The target was a ClbS/DfsB family four-helix bundle protein.

Target sequence: MARATTKADLTSSANEQFNKMWKLIDCMTKSQQEAAFAEEMATVGKETHWSRDKNLRDVLVHLYEWHQLLLSWIKANLNGEYQTFLPTPYNWKTYPAMNLEFWKKHQSTPLTEAKTILKESHKEVMTLIEQFSNEELFAKNSFGWTGSSTLGTYCVSTTASHYDWAIKKIKKHIKTNNK

Starting minibinder sequence: MSEEEEEDLEEQLIDVLLRLASGDYDSEELAEFISSESFRKILKSPKLRELGKMILDYYEENQ

Predicted starting complex, target first:
């Protein structure tokens, strides 16, 4: 899927991919939604998320936590309180540990709660995105705290692209759980 | 390399880092990026090459 480079495409693709993800989830029975991922899902690829995520709940809370990163980062910087996108002590070398801490945090979160908080955070993210013009999102140097990137790039990565990642994992679960 | 070209390469690099960190960049996409002309230029840039080397090391470690 091509990455959005405009506010209109960001908004439409984020909502389209979010809805597509929920259509896939809703096609599963409750038993299938609760089922652990098949063992072969841990070795689909070399990326750590294949062995980290054990069920649908783990995928949904991962998306939720990345929404919280985006929301916290935007709100702090708009209030003049500089923050990096990856919160202290994490950085581009250590973020796998951050993702593992998110995973650990939610091991007691029921699937029904994971669904609720993700739907709420998607709505909150989209509401916040609406506050920005196309130029603020996608023109370079609109904000000092986005570095050499754009705010829109961060928004794409935490919405449409991330939902596409989740859709791929959910499709694999459906395929391997059809036995 | 011009300053503008280096800024474009840095933007691409940050985008890849974001996708890797969020889990939305699989090994096939990473291999394609590492093989790209953009990545070759990143490794030649004194400013960007340390981040580029981190990505290459990550890829090779996960083979």
């Amino acid at each position: 899927m091509a990455r959005a480079t405009t506010k209109a495409d960001l908004t439409s693709s984020a909502n389209e991919q979010f809805n597509k993800m929920w259509k896939l989830i809703d096609c599963m029975t409750k038993s299938q939604q609760e089922a652990a991922f098949a063992e072969e899902m841990a070795t689909v690829g070399k990326e750590t998320h294949w062995s980290r995520d054990k069920n649908l709940r783990d995928v949904l809370v991962h998306l939720y936590e990345w929404h919280q990163l985006l929301l916290s980062w935007i709100k702090a910087n708009l209030n003049g309180e500089y923050q990096t996108f990856l919160p202290t002590p994490y950085n581009w070398k250590t973020y796998p540990a951050m993702n593992l801490e998110f995973w650990k945090k939610h091991q007691s979160t029921p699937l029904t709660e994971a669904k609720t908080i993700l739907k709420e955070s998607h709505k909150e993210v989209m509401t916040l995105i609406e506050q920005f013009s196309n130029e603020e999102l996608f023109a370079k140097n609109s904000f000092g705290w986005t570095g050499s990137s754009t705010l829109g790039t961060y928004c794409v990565s935490t919405t449409a692209s991330h939902y596409d990642w989740a859709i791929k994992k959910i499709k694999k679960h459906i395929k391997t759980n059809n036995k | 390399m011009s300053e503008e070209e280096e800024e474009d390469l840095e933007e691409q690099l940050i985008d890849v880092l974001l996708r890797l960190a969020s889990g939305d960049y699989d090994s096939e996409e990473l291999a394609e990026f590492i093989s790209s002309e953009s990545f070759r230029k990143i490794l030649k840039s004194p400013k960007l090459r340390e981040l580029g080397k981190m990505i290459l090391d990550y890829y090779e470690e996960n083979q």

All structures and outcomes below reflect a computational model's view of the interface, not laboratory measurements.

## Variant 1

In this model, Asp8Trp+Ala21Tyr+Gly23Met appeared to leave the binder worse at binding than its parent (the best design so far, here the starting one). Binder Asp8 had formed a salt bridge with target Lys140, Ala21 had nestled against target Trp66, Trp92 and Tyr95, and loop residue Gly23 had made a backbone hydrogen bond to target Trp165. The variant could not be placed reliably, perhaps because the larger side chains did not fit.

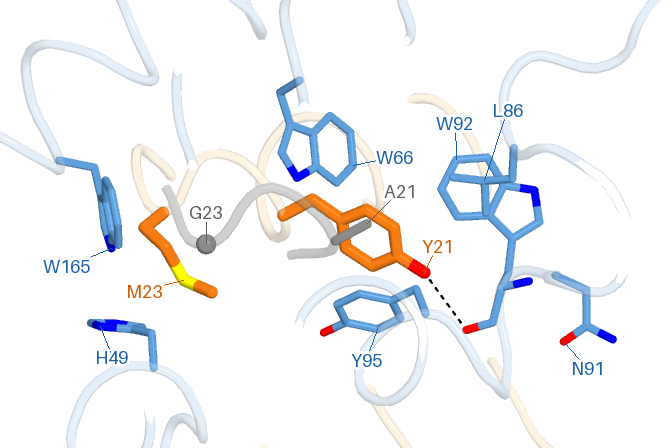
Ala21Tyr+Gly23Met near target Trp66, Trp92, Tyr95 and Trp165, with old side chains gray, new ones orange and target residues blue. In every panel, a dashed line is a polar contact in that particular model; some don't hold up in repeat predictions, and the text doesn't count them.

## Variant 2

The predicted affinity of Asp15Gln+Arg19Gln rose above the parent's. In binder helix 1, Gln15 gave up a salt bridge with target Arg3 but stayed against it, while Gln19 removed a positive charge from beside that arginine. Binder Leu51 also gained contact with target Trp92, and Asp26 no longer lay close to target Glu47. Relief of like-charge repulsion may have outweighed the lost bridge, and both replacements were kept.

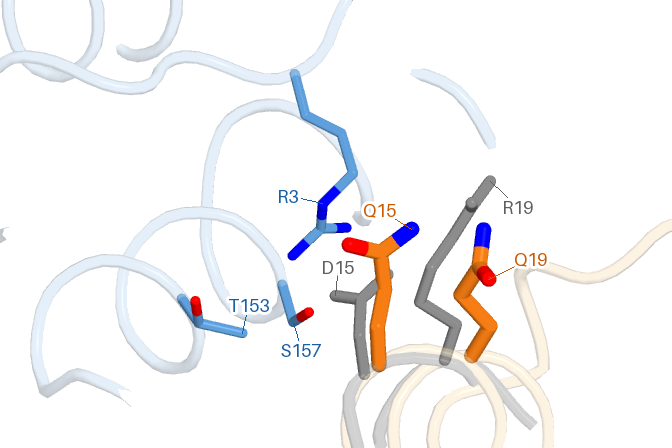
Asp15Gln+Arg19Gln with target Arg3, Thr153 and Ser157.

## Variant 3

Tyr58Phe+Glu61Ala, set against the parent, was modelled as a roughly equivalent binder. In helix 4, Tyr58 had grazed target Glu47 and Tyr95, whereas Phe58 grazed only Tyr95. Position 61 made no lasting contact in either form. The hydroxyl and carboxylate apparently contributed little here, and the parent was retained.

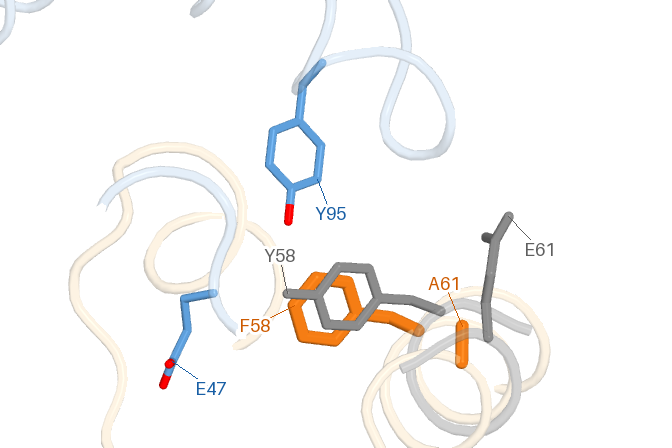
Tyr58Phe+Glu61Ala with target Glu47 and Tyr95.

## Variant 4

Between Glu11Ala+Glu50Ser and the parent, the predicted advantage went to the variant. In this parent, binder Glu11 only brushed target Lys140, Ser148, Ser149, Thr150 and Thr153, and Ala11 still brushed the two serines. Position 50 in helix 4 had no stable contact before or after. The contacts offered no clear explanation, although shedding a poorly paired charge may have eased desolvation. The variant became the parent.

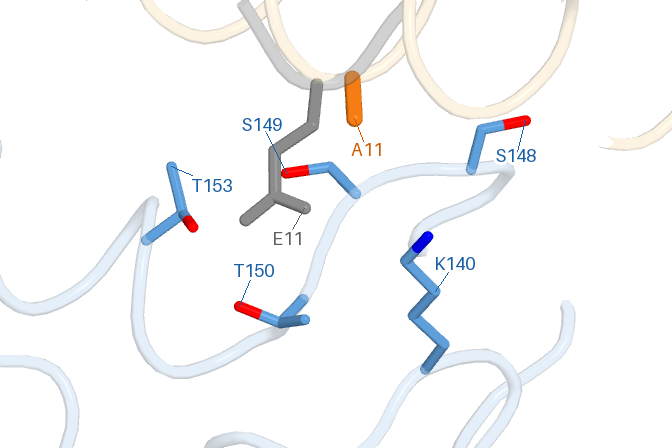
Glu11Ala with target Lys140, Ser148 and Ser149.

## Variant 5

Asp24Ser+Met54Ala+Glu61Ala was expected to raise affinity. Binder loop residue Asp24 had hydrogen-bonded to target Ser161 and rested against Trp165, whereas Ser24 touched both only lightly. Ala54 preserved the methionine's contact with target Lys93, and position 61 remained disengaged. These contacts did not account for the gain, but all three replacements were carried forward.

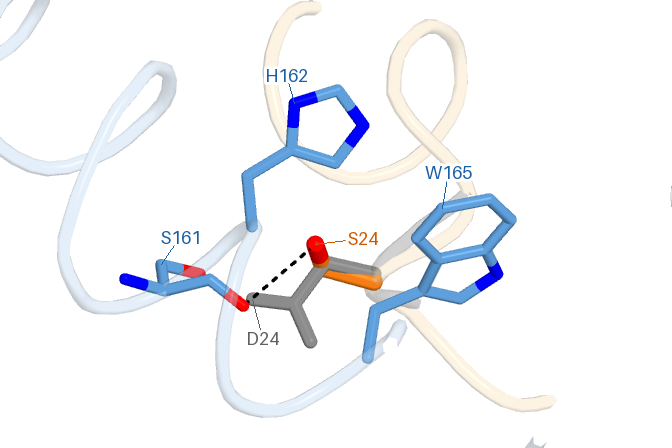
Asp24Ser with target Ser161, His162 and Trp165.

## Variant 6

After Glu10Lys+Ile14Met+Leu20Met, computed affinity was much lower. In helix 1, Lys10 lacked the glutamate's hydrogen bond to target Ser148, and Met14 lay against target Trp92 instead of Ser149 and Tyr154. Position 20 still skimmed target Tyr95. New hydrogen bonds from binder Glu7 and Gln19 to target Ser148 and Ser161, respectively, did not compensate. A branched isoleucine may fit its site better than a flexible methionine.

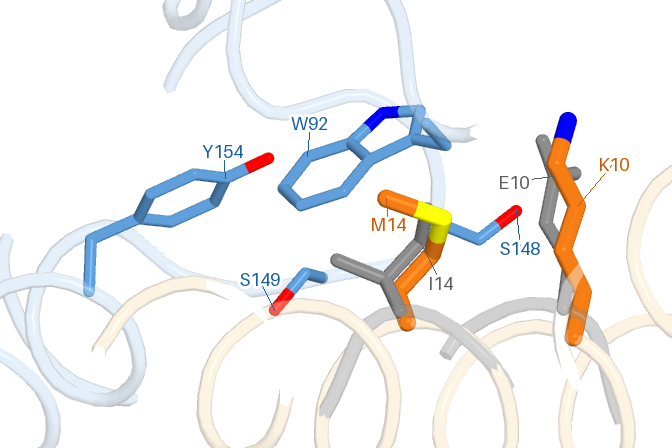
Glu10Lys+Ile14Met with target Trp92, Ser148, Ser149 and Tyr154.

## Variant 7

In the model, Ile14Pro+Leu18Gly+Tyr58Thr appeared to leave the binder far worse at binding. No dependable complex emerged. Binder Ile14 had contacted target Ser149 and Tyr154, and Leu18 had sat among target Phe85, Trp92, Thr153, Tyr154 and Ser157, while Tyr58 had been peripheral. Proline and glycine probably both stripped away hydrophobic packing and destabilized helix 1.

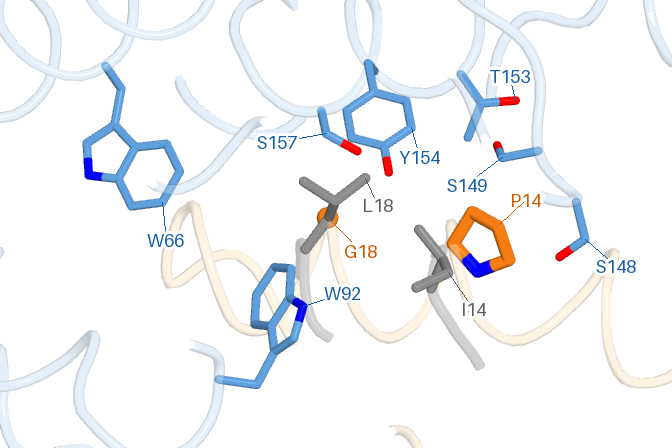
Ile14Pro+Leu18Gly with target Trp92, Ser149, Thr153, Tyr154 and Ser157.

## Variant 8

The predicted affinity of Ala11Glu+Gln15Met+Leu20Tyr sank far below the parent's. Restored Glu11 formed a salt bridge with target Lys140 and contacted Ser149, Met15 kept the contacts with target Arg3 and Thr153, and Tyr20 merely grazed target Tyr95. The binder's terminal Gln63 lost its backbone hydrogen bond to target Lys46. These changes explained so large a drop poorly, but an added salt bridge clearly did not guarantee improvement.

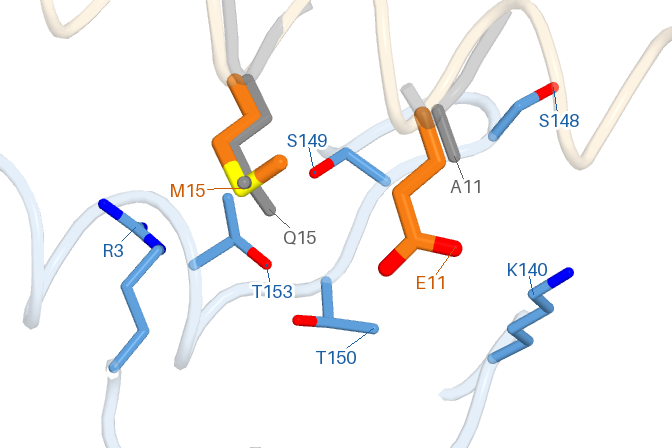
Ala11Glu+Gln15Met with target Arg3, Lys140, Ser149 and Thr153.

## Variant 9

Gln15Ser+Ser24Asp, set against the parent, was modelled as a much weaker binder. The short Ser15 scarcely reached target Arg3 and Thr153, although binder Gln19 now met Arg3. Asp24 recovered its hydrogen bond to target Ser161 and its contact with Trp165, while binder Asn62 lost a backbone hydrogen bond to target Lys46. Looser packing at position 15 or the cost of partly burying Asp24 may have been responsible.

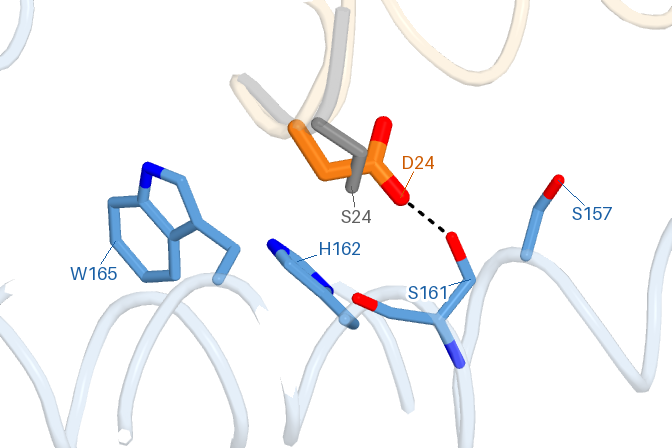
Ser24Asp with target Ser161, His162 and Trp165.

## Variant 10

Between Glu10Arg+Tyr25Arg+Asp26Ser and the parent, the predicted advantage stayed with the parent. Arg10, like lysine earlier, touched target Ser148 without hydrogen-bonding to it. Loop positions 25 and 26 remained in marginal contact with target Glu47. Binder Ile14 also lost its packing against target Ser149, and Asn62 its backbone bond to target Lys46. Position 10 may prefer a hydrogen-bond acceptor, though it was never changed alone.

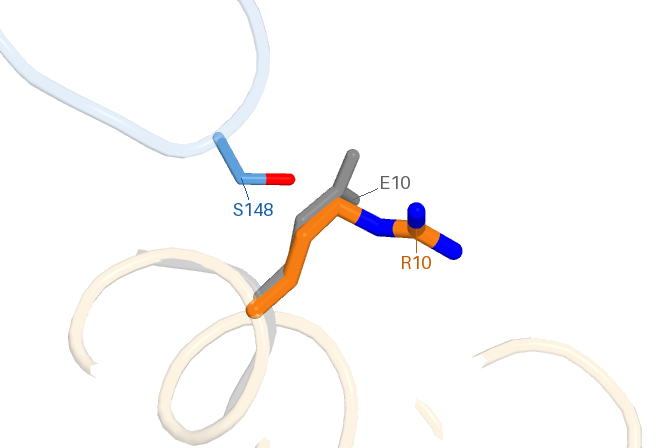
Glu10Arg with target Ser148.

## Variant 11

Ile14Tyr+Asp26Ile was expected to lower affinity. Tyr14, like methionine earlier, exchanged target Ser149 and Tyr154 for Trp92, suggesting that longer side chains could not occupy the isoleucine's site. Ile26 brushed target Lys168 instead of Glu47. Binder Ser24 gained packing against target Trp165 and Ser27 a hydrogen bond to target Glu47, but these did not offset the loss.

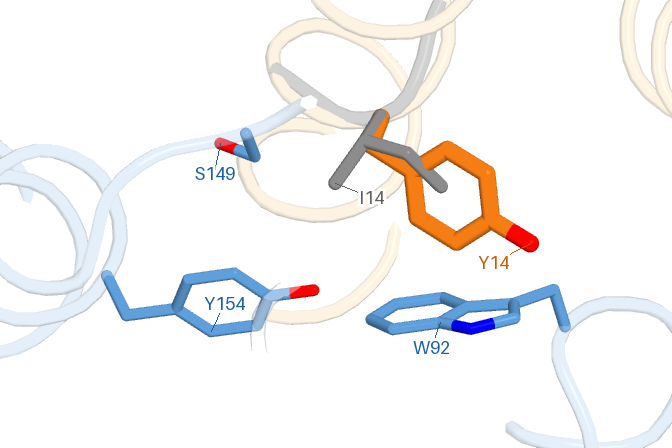
Ile14Tyr with target Trp92, Ser149 and Tyr154.

## Variant 12

After Leu18Trp+Ser22Gln+Gly23Ile+Asn62Gln, computed affinity was much lower, and the binder's placement was uncertain. In the parent, Leu18 had occupied its largely aromatic site, Ser22 had made backbone hydrogen bonds to target His62 and His162, and Gly23 and Asn62 had done likewise with target Trp165 and Lys46. Every replacement added bulk, so crowding around the end of helix 1 was a plausible cause.

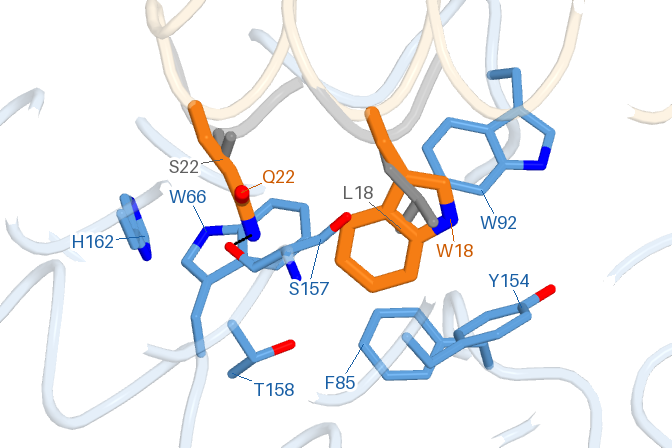
Leu18Trp+Ser22Gln with target Trp66, Phe85, Trp92, Tyr154 and His162.

## Variant 13

In this model, Gln15Asp+Ser22Ala+Leu51Asn+Lys53Glu appeared to improve binding over the parent, still variant 5. Asp15 and Glu53 formed salt bridges with target Arg3 and Lys93, respectively. Ala22 traded backbone bonds to target His62 and His162, and contact with Trp66, for packing against Ser157, Ser161 and His162. Asn51 stayed against target Trp92.

Elsewhere, binder Gln19, Ala54 and Asn62 gained contacts with target Arg3, Trp92 and Glu47, respectively, while binder Leu18 and Ala21 lost some of theirs. Better charge matching may have helped, although no replacement was isolated. All four were kept.

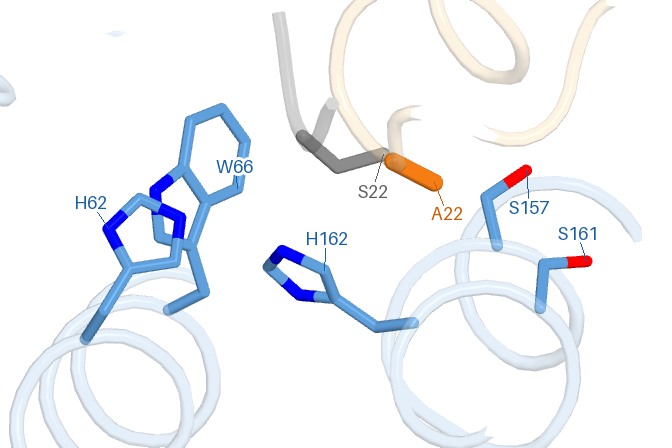
Ser22Ala with target His62, Trp66, Ser157, Ser161 and His162.

## Variant 14

The predicted affinity of Leu20Ile+Glu32Ala+Tyr58Phe rose above the parent's. Ile20 still only skimmed target Tyr95, position 32 in helix 2 made no stable contact, and Phe58 lay against target Glu47 without the tyrosine's hydrogen bond. Binder Tyr25 now bonded to that glutamate, and Ser24 settled against target Ser161. The benefit may therefore have come indirectly through the binder's loop. The variant became the parent.

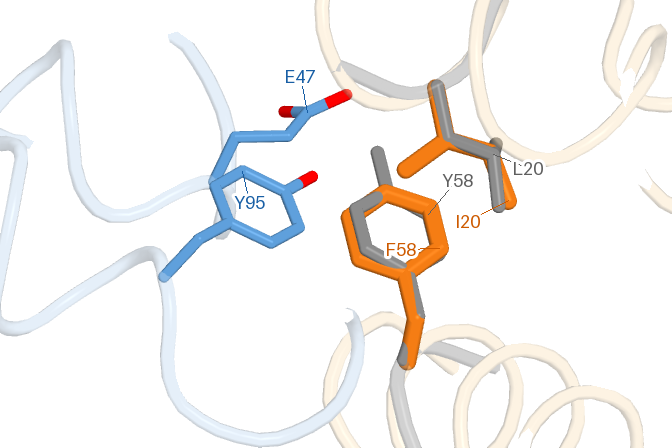
Leu20Ile+Tyr58Phe with target Glu47 and Tyr95.

## Variant 15

Glu7Lys+Leu18Arg+Gln19Met, set against the parent, was modelled as a far weaker binder. Arg18 hydrogen-bonded to target Ser157 and the Thr153 backbone but brought a charge among Phe85, Trp92 and Tyr154. Binder Ile14 shifted from target Ser149 and Tyr154 to Trp92, while positions 7 and 19 kept their contacts. Burying the charge probably cost more than the new hydrogen bonds, including those from binder Asp15, could repay.

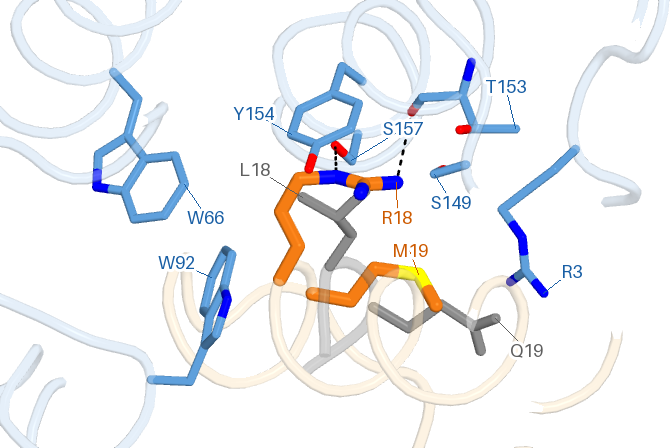
Leu18Arg+Gln19Met with target Arg3, Trp92, Thr153, Tyr154 and Ser157.

## Variant 16

Between Leu17Ala+Ile20Val+Glu29Gly+Asp57Glu and the parent, the prediction strongly favored the parent. Ala17 still met target Trp92 but offered less hydrophobic surface, and Val20 still grazed target Tyr95. Glu57 took over the salt bridge to target Lys93 from binder Glu53, and Ala54 lost contact with target Trp92. Gly29 had no lasting target contact but may have loosened helix 2, compounding the thinner packing.

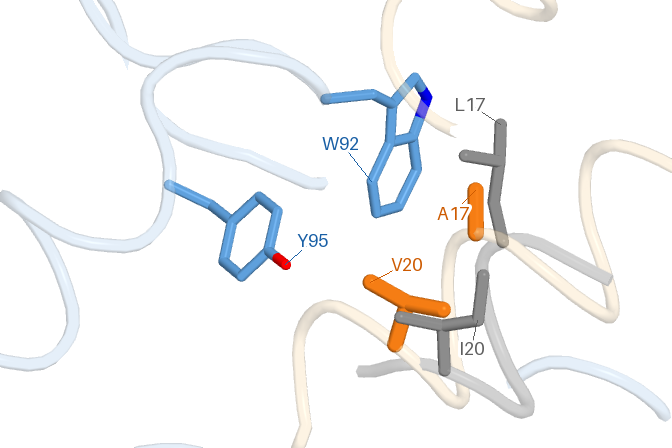
Leu17Ala+Ile20Val with target Trp92 and Tyr95.

## Final design

Variant 14 was the best overall, with a confidently modelled interface and far better predicted binding than the starting design. It accumulated the replacements of variants 2, 4, 5, 13 and 14, with position 15 returning to aspartate.

Final sequence: MSEEEEEDLEAQLIDVLLQIAAGSYDSEELAAFISSESFRKILKSPKLRSNGEAILDFYEANQ

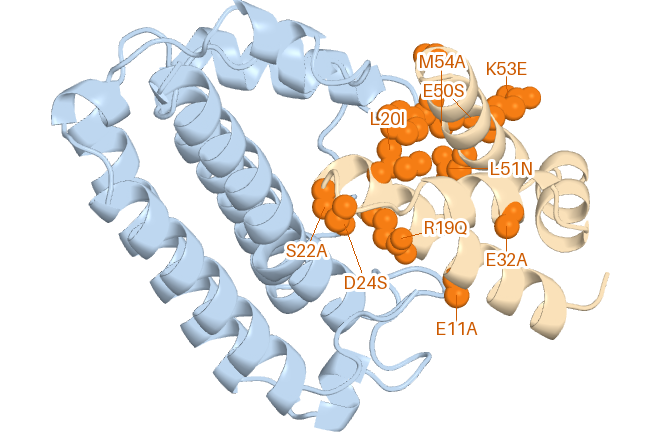
The final complex, with the target pale blue, the binder pale orange and side chains that differ from the start as orange spheres.

## What the predictions favored

Binder helix 1 carried the core of the interface. The predictions favored aliphatic side chains there: Ile14 against target Ser149 and Tyr154, Leu17 against target Trp92, and Leu18 among target Trp92, Thr153, Tyr154 and Ser157. They favored small residues at the helix end and adjoining loop (Ala21, Ala22, Gly23 and Ser24), near target Trp66, Tyr95, Ser161 and His162.

Around this core, binder acids Asp8, Glu10 and Glu53 paired with target Lys140, Ser148 and Lys93, respectively, and the favored designs had uncharged Ala11 and Gln19. Binder Asn51 and Ala54 lay against target Trp92, while binder Tyr25, Phe58, Asn62 and Gln63 engaged the target loop bearing Lys46 and Glu47.

The predictions disfavored variants with bulk at binder positions 21 to 23, positive charge at 10, 18 or 19, longer side chains at 14, a shortened Leu17, glycine or tryptophan at 18, or new helix-breaking residues. Because replacements were always made in groups, each of these preferences remained an inference.